# Sequence changes in a minibinder against a putative decoration protein

The target is a putative decoration protein: MAITEVFTHKQPLGNSDPAHTAYGPGELTASTPAMTPLMLDATSGKLTVWDGAHAGAATGILAVTADQNSAELAFYKSGSFRIEDVLWPSAVTDENIKRNAFAGTAISIV

The starting binder is: SALELVRELRRLLSKKPYSKEAVRQAVFEKVKEVYRKTKGFVLSPGPEQVFAVKGDKLIGALEVWSENTKEPVIVEYSFKLTEN

Predicted complex (target, then binder):
């Protein structure tokens, strides 16, 4: 029986500044792929998908695909990420909203 | 080989508690070996690697430094932890 492994080479970082990661409590409501912007829920303080409705509210980028059963999320808390490699909410089409989603954080969109 | 890595990962993850650092090192060594052999890339450790066990898989993101291009690289990986 063949063992399946997948290595995916990505170049999401826009410069030589390394990304830093963390684990934190999550409350995702659905299967969520890596590279999805995250925000903090104002009531629970847990990580959820950035809604795209609150510019500047994104606080991290999901590093490992997760879902509603994932009590702990692995995410990037810093780094420069290329705008084309982030999986933006489908309703967010304005480039300025994307580029400023993480304003005030250690994450830059480039 | 992929089978050898899976067997080592299963051994490491069977410990209670298991060492996240040992898992990180085992994955890095395999990625380093594969990249060297298949792409001619020389990888050095980066500052970060995170992972989660999801069902029968170990899924993660490994940040490494590419000596060939002088830039950080993220390797996303998924290893099936069963031999079937």

All structures and all effects of mutations described here are computed predictions, not measurements.

Round 1. Introducing L3A and E48Q is predicted to lower binding to the target. In the starting binder, Leu3 in helix 1 only grazes target Ile3, while the loop residue Glu48 hydrogen-bonds to target His20 and Thr21. The variant cannot be placed reliably on the target, so its contacts are unknown. Those hydrogen bonds may prefer a charged acceptor, but either mutation could be responsible. The start remains the running best.

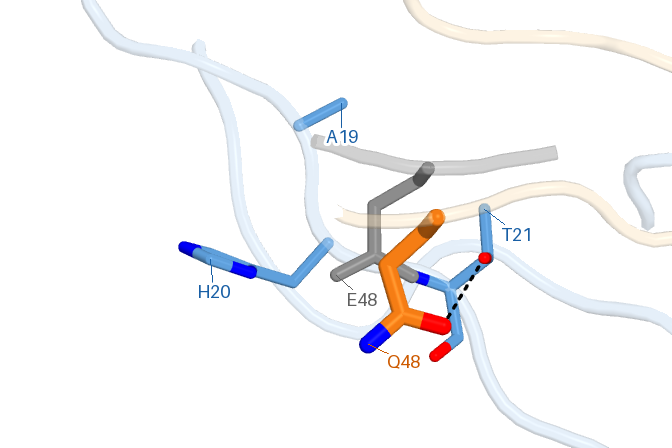
E48Q beside target Ala19, His20 and Thr21, with the old side chain in gray, the new one in orange and target residues in blue. Only one of the repeated predictions is pictured each time, with dashes for its possible hydrogen bonds; the description keeps to bonds found in a majority of the models.

Round 2. The E71R variant is expected to bind far more strongly than the running best. Glu71, in strand 3, hydrogen-bonds to target Gln11. Arg71 instead lies along a target loop at Pro12, Gly14 and Asn15 and hydrogen-bonds to the backbone of its Leu13 and Gly14. Binder Pro72 also gains a backbone bond to target Leu13, and binder Lys20 a salt bridge to target Glu72. A long, positive side chain seems to suit this loop better than an acid does. E71R is carried forward.

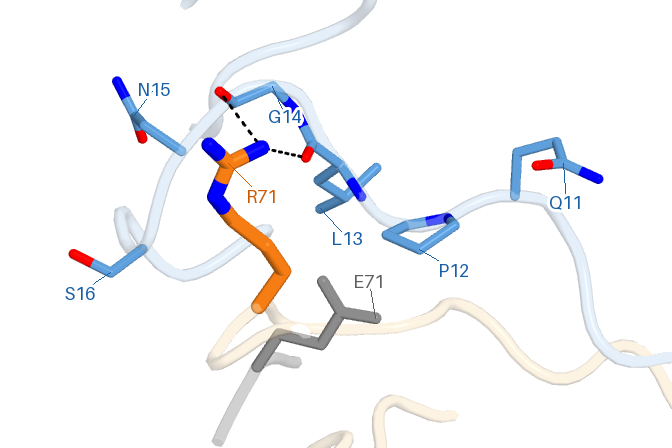
E71R beside the target stretch from Gln11 to Ser16.

Round 3. The computed binding call for K30H, E63L and S78G is a large loss. In helix 2, His30 replaces a salt bridge to target Glu5 with a hydrogen bond. In strand 2, Leu63 rests against target Ala19 and Tyr76 but cannot bond to the Ala19 backbone as Glu63 does. Gly78 keeps the backbone bond to target Val6, though glycine's flexibility may loosen strand 3. Any of these could contribute, and none is kept.

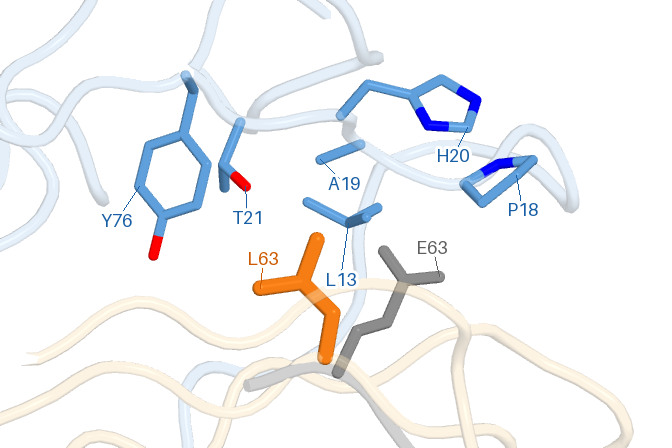
E63L among target Leu13, Pro18, Ala19, Thr21 and Tyr76.

Round 4. In the variant with F51L, A52I and R71K, the modelled interaction is greatly weakened. In strand 1, Leu51 retains the backbone hydrogen bond to target Tyr23, and Ile52 meets target Tyr23 and Val64, where alanine only brushes the latter. However, the binder shifts, Lys71 holds none of arginine's loop contacts, and the salt bridges to target Glu5 and Glu72 disappear. Which mutation causes the shift is unclear, and all three are dropped.

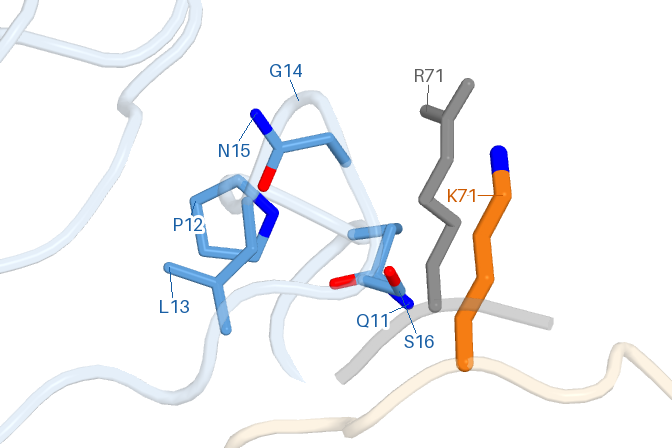
R71K with target residues Gln11 through Ser16.

Round 5. In terms of predicted binding, I59R is a large step backward from the running best. Ile59 in strand 2 sits against target Val64, whereas the arginine variant has no dependable placement. A charged group is probably a poor substitute in this hydrophobic contact. Ile59 stays.

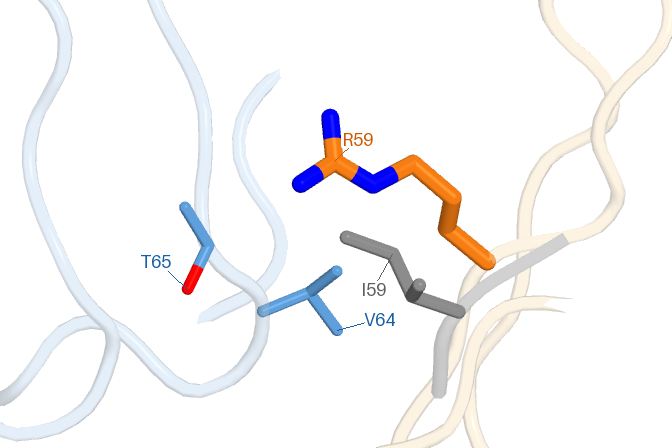
I59R near target Val64 and Thr65.

Round 6. A2E is flagged as probably indistinguishable from the running best in predicted binding. Ala2 in helix 1 skims target Thr4 and Glu5. Glu2 makes fuller contact with that glutamate but brings two negative charges together. These effects may cancel, or the position may matter little. The mutation is not adopted.

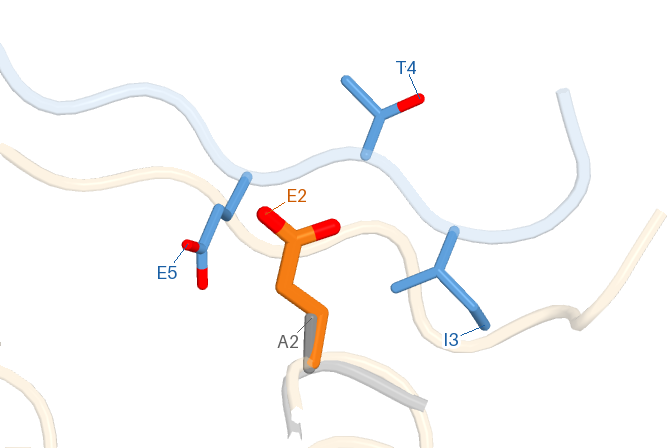
A2E beside target Ile3, Thr4 and Glu5.

Round 7. Introducing F41I is predicted to lower binding sharply. The binder's loop residue Phe41 leans on target His9, while Ile41 finds no lasting partner. The salt bridges to target Glu5 and Glu72 are also lost, though contacts form elsewhere. Isoleucine branches close to the backbone and may disturb the binder's loop, so the missing His9 contact need not be the cause. Phe41 stays.

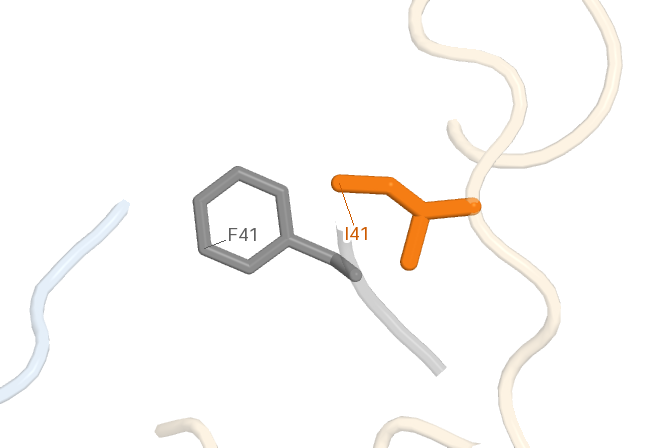
F41I, with the old binder laid onto the new pose and no target residue near enough to draw.

Round 8. The variant with E63L and R71T is expected to bind much more weakly than the running best. Leu63 touches target Ala19 but again gives up the hydrogen bond to its backbone. Thr71 scarcely reaches target Asn15, and the binder shifts. Threonine is plausibly too short to span the target loop, although its effect cannot be separated from that of E63L. Neither is kept.

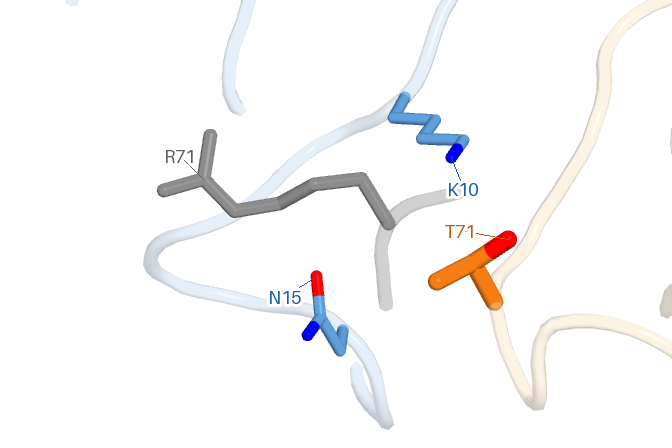
R71T near target Lys10 and Asn15, with the old binder laid onto the new pose.

Round 9. The computed binding call for V50F with K54N is a heavy loss. In strand 1, Val50 nestles among target Thr21, Tyr23 and Ala74, and Lys54 forms a salt bridge with target Asp67. No trustworthy arrangement emerges for the variant. Phenylalanine may overfill the valine's space, and neutral asparagine cannot supply the charge pair. Both are dropped.

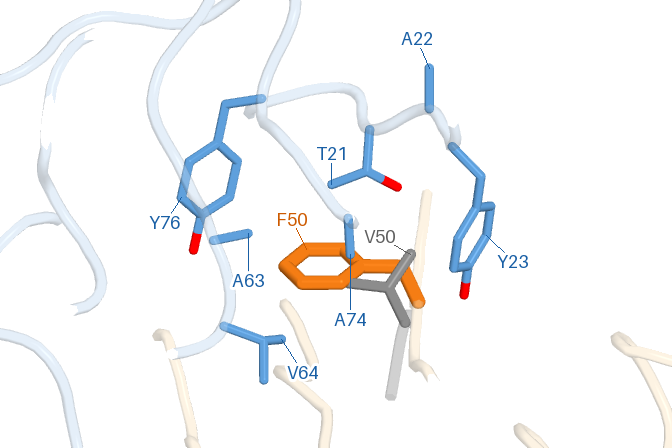
V50F among target Thr21, Tyr23, Val64, Ala74 and Tyr76.

Round 10. In the variant with K30R and I74W, the modelled interaction is much weaker. Arg30 preserves the salt bridge to target Glu5. In strand 3, Trp74 keeps isoleucine's contacts with target Lys10 and Tyr76 but leaves target Leu13 for Ala19 and Thr21. Binder Glu63 loses its bond to target Ala19, which suggests crowding by the large ring, though K30R may share the cost. The running best is unchanged.

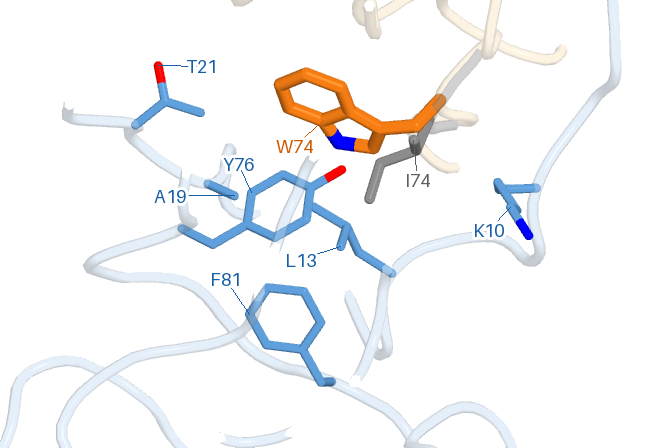
I74W among target Lys10, Leu13, Ala19, Thr21, Tyr76 and Phe81.

Round 11. In terms of predicted binding, A52Q with E63Q is an improvement over the running best. Gln52 reaches farther than alanine, settling on target Val64 and hydrogen-bonding to the backbone of target Glu72. Gln63 keeps the bond to the target's Ala19 backbone and now packs against that residue too. A neutral amide, able to donate and accept hydrogen bonds, may suit these backbone partners, but neither mutation is tested alone. Both are carried forward alongside Arg71.

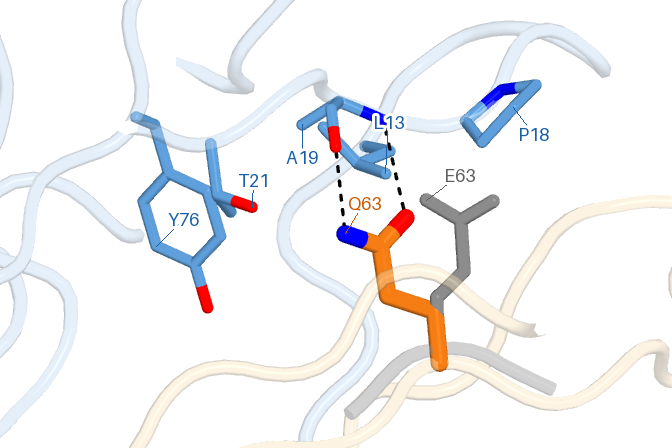
E63Q with target Leu13, Pro18, Ala19, Thr21 and Tyr76.

Round 12. K20W with T69Y is flagged in the prediction as probably looser than the running best. Lys20 in helix 2 lies against target Tyr23 and pairs with target Glu72, whereas Trp20 merely brushes the tyrosine. In a binder loop, Tyr69 trades threonine's hydrogen bond to target Gln11 for contact with target Pro12. The salt bridge to target Asp67 also goes. The aromatic rings apparently fail to repay the lost polar contacts, and neither is kept.

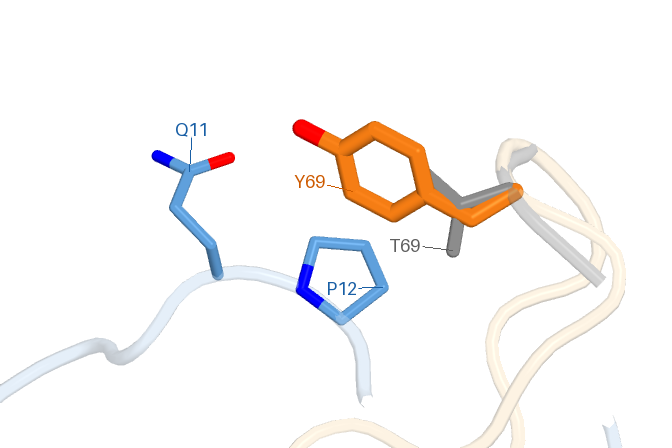
T69Y beside target Gln11 and Pro12.

Round 13. Introducing K30R alone is predicted to lower binding. Both side chains form a salt bridge with target Glu5, but only Lys30 also lies against target Phe7. The bridge from binder Lys20 to target Glu72 is lost as well. Charge alone seems insufficient here, and lysine's slimmer tip may fit better. Lys30 stays.

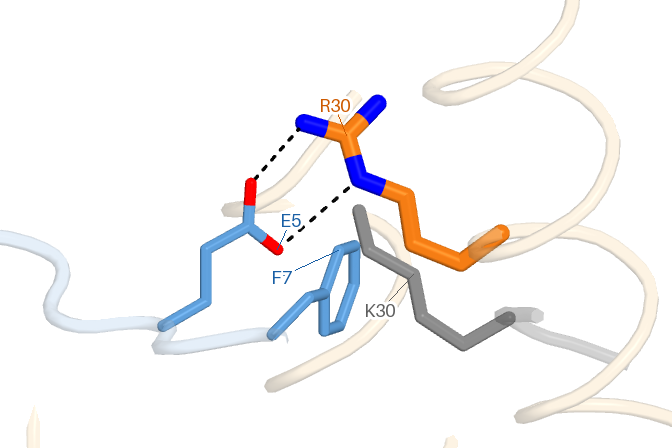
K30R beside target Glu5 and Phe7.

Round 14. The variant with V34K, Q52V and R71G is expected to bind far more weakly than the running best. Lys34 in helix 2 still meets target Phe7 but brings charge to a hydrophobic contact. Val52 loses the bond to target Glu72 and hardly reaches target Val64. Gly71, lacking a side chain, only skims the target loop that arginine covers. The cost may be shared, and all three are dropped.

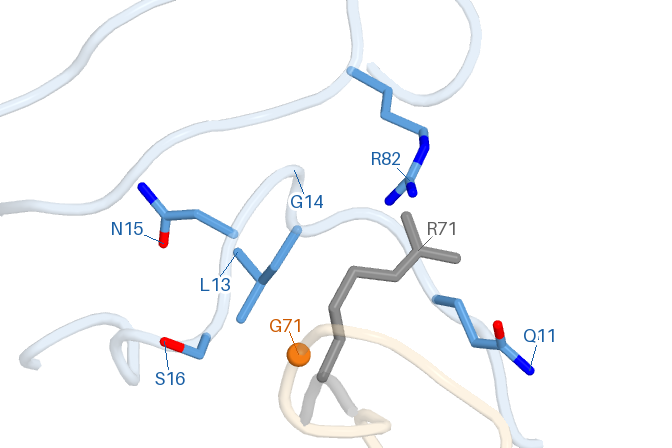
R71G with target Gln11, Leu13, Gly14, Asn15, Ser16 and Arg82.

Round 15. The computed binding call for L3M, R24F and I59W is a large loss. Met3 makes fuller contact with target Ile3, while Phe24 in helix 2 loses arginine's faint touch on target Tyr23. Trp59 stays on target Val64 and adds a hydrogen bond to the backbone of target Thr65. These local contacts do not explain the result, though losses elsewhere, including binder Val34 against target Phe7, may contribute. None is kept.

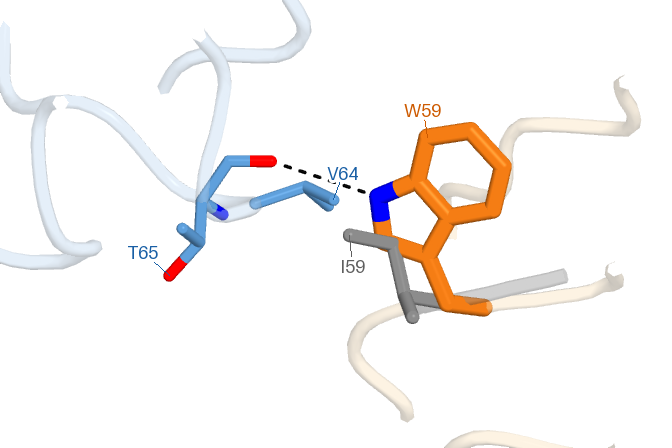
I59W near target Val64 and Thr65.

Round 16. In the variant with Q52L, R71K and F79I, the modelled interaction is strengthened. Leu52 gives up glutamine's hydrogen bond but covers target Tyr23 as well as Val64. Lys71 loses the bond to target Leu13, yet lies along target Pro12, Gly14 and Asn15 without arginine's close approach to the like-charged target Arg82. In strand 3, Ile79 keeps contact with target Phe7 and releases target Glu5. Better hydrophobic coverage and less repulsion may both help, and the contrast with round 4 suggests that Lys71 depends on the surrounding sequence. All three are carried forward.

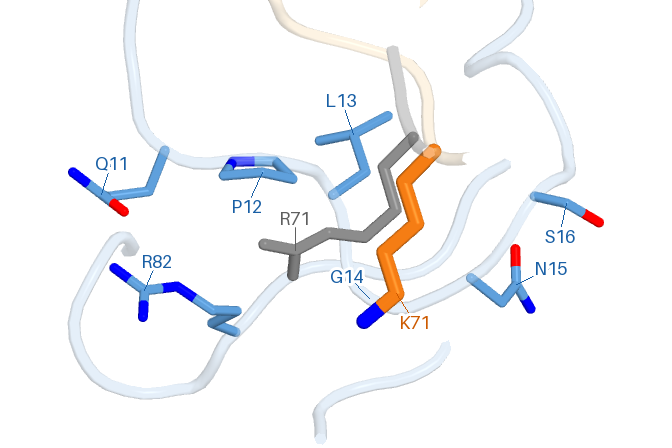
R71K with target Gln11 through Ser16 and Arg82.

Round 17. In terms of predicted binding, F41L with P47N is neither a gain nor a loss. Leu41 gives up the contact with target His9, and the loop residue Asn47 grazes target Thr21, where proline has no stable partner. Set beside round 7, this suggests that side-chain shape or context at position 41 matters more than touching His9. Neither mutation is adopted.

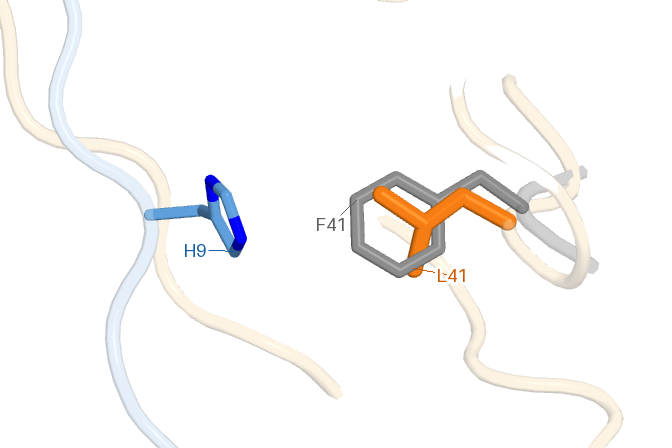
F41L near target His9.

The best design overall comes from round 16. It differs from the start by A52L, E63Q, E71K and F79I and is predicted to bind far better, with a confidently modelled interface. Its sequence is: SALELVRELRRLLSKKPYSKEAVRQAVFEKVKEVYRKTKGFVLSPGPEQVFLVKGDKLIGALQVWSENTKKPVIVEYSIKLTEN

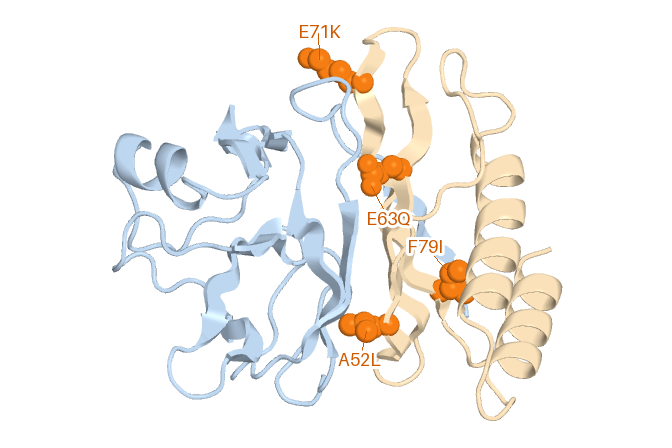
The final complex, with the target in pale blue, the binder in pale orange and the side chains that differ from the start as orange spheres.

The predictions favor a binder whose strand 3 pairs with the target backbone, through positions 72, 74, 76, 78 and 80 facing target Leu13, Lys10, Thr8, Val6 and Thr4. The clearest side-chain preference is at binder position 71, where a long, positive residue can follow the target loop from Pro12 to Asn15. Arginine far outperforms glutamate there, and lysine serves in a suitable background. Hydrophobic binder residues of moderate size carry much of the rest: Val31, Val34 and Ile79 around target Phe7, Val50, Leu52 and Ile59 across target Tyr23 and Val64, and Ile74 against target Leu13 and Tyr76.

Among polar contacts, the predictions favor binder Lys30 opposite target Glu5 and binder Lys54 opposite target Asp67, along with hydrogen bonds from binder Glu48 to target His20 and Thr21 and from binder Gln63 to target Ala19. They argue directly against arginine at binder positions 30 and 59 and isoleucine at 41. Less certainly, because these changes come only in combinations, they disfavor bulky aromatics at 50, 59 and 74, leucine at 63, and short residues at 71.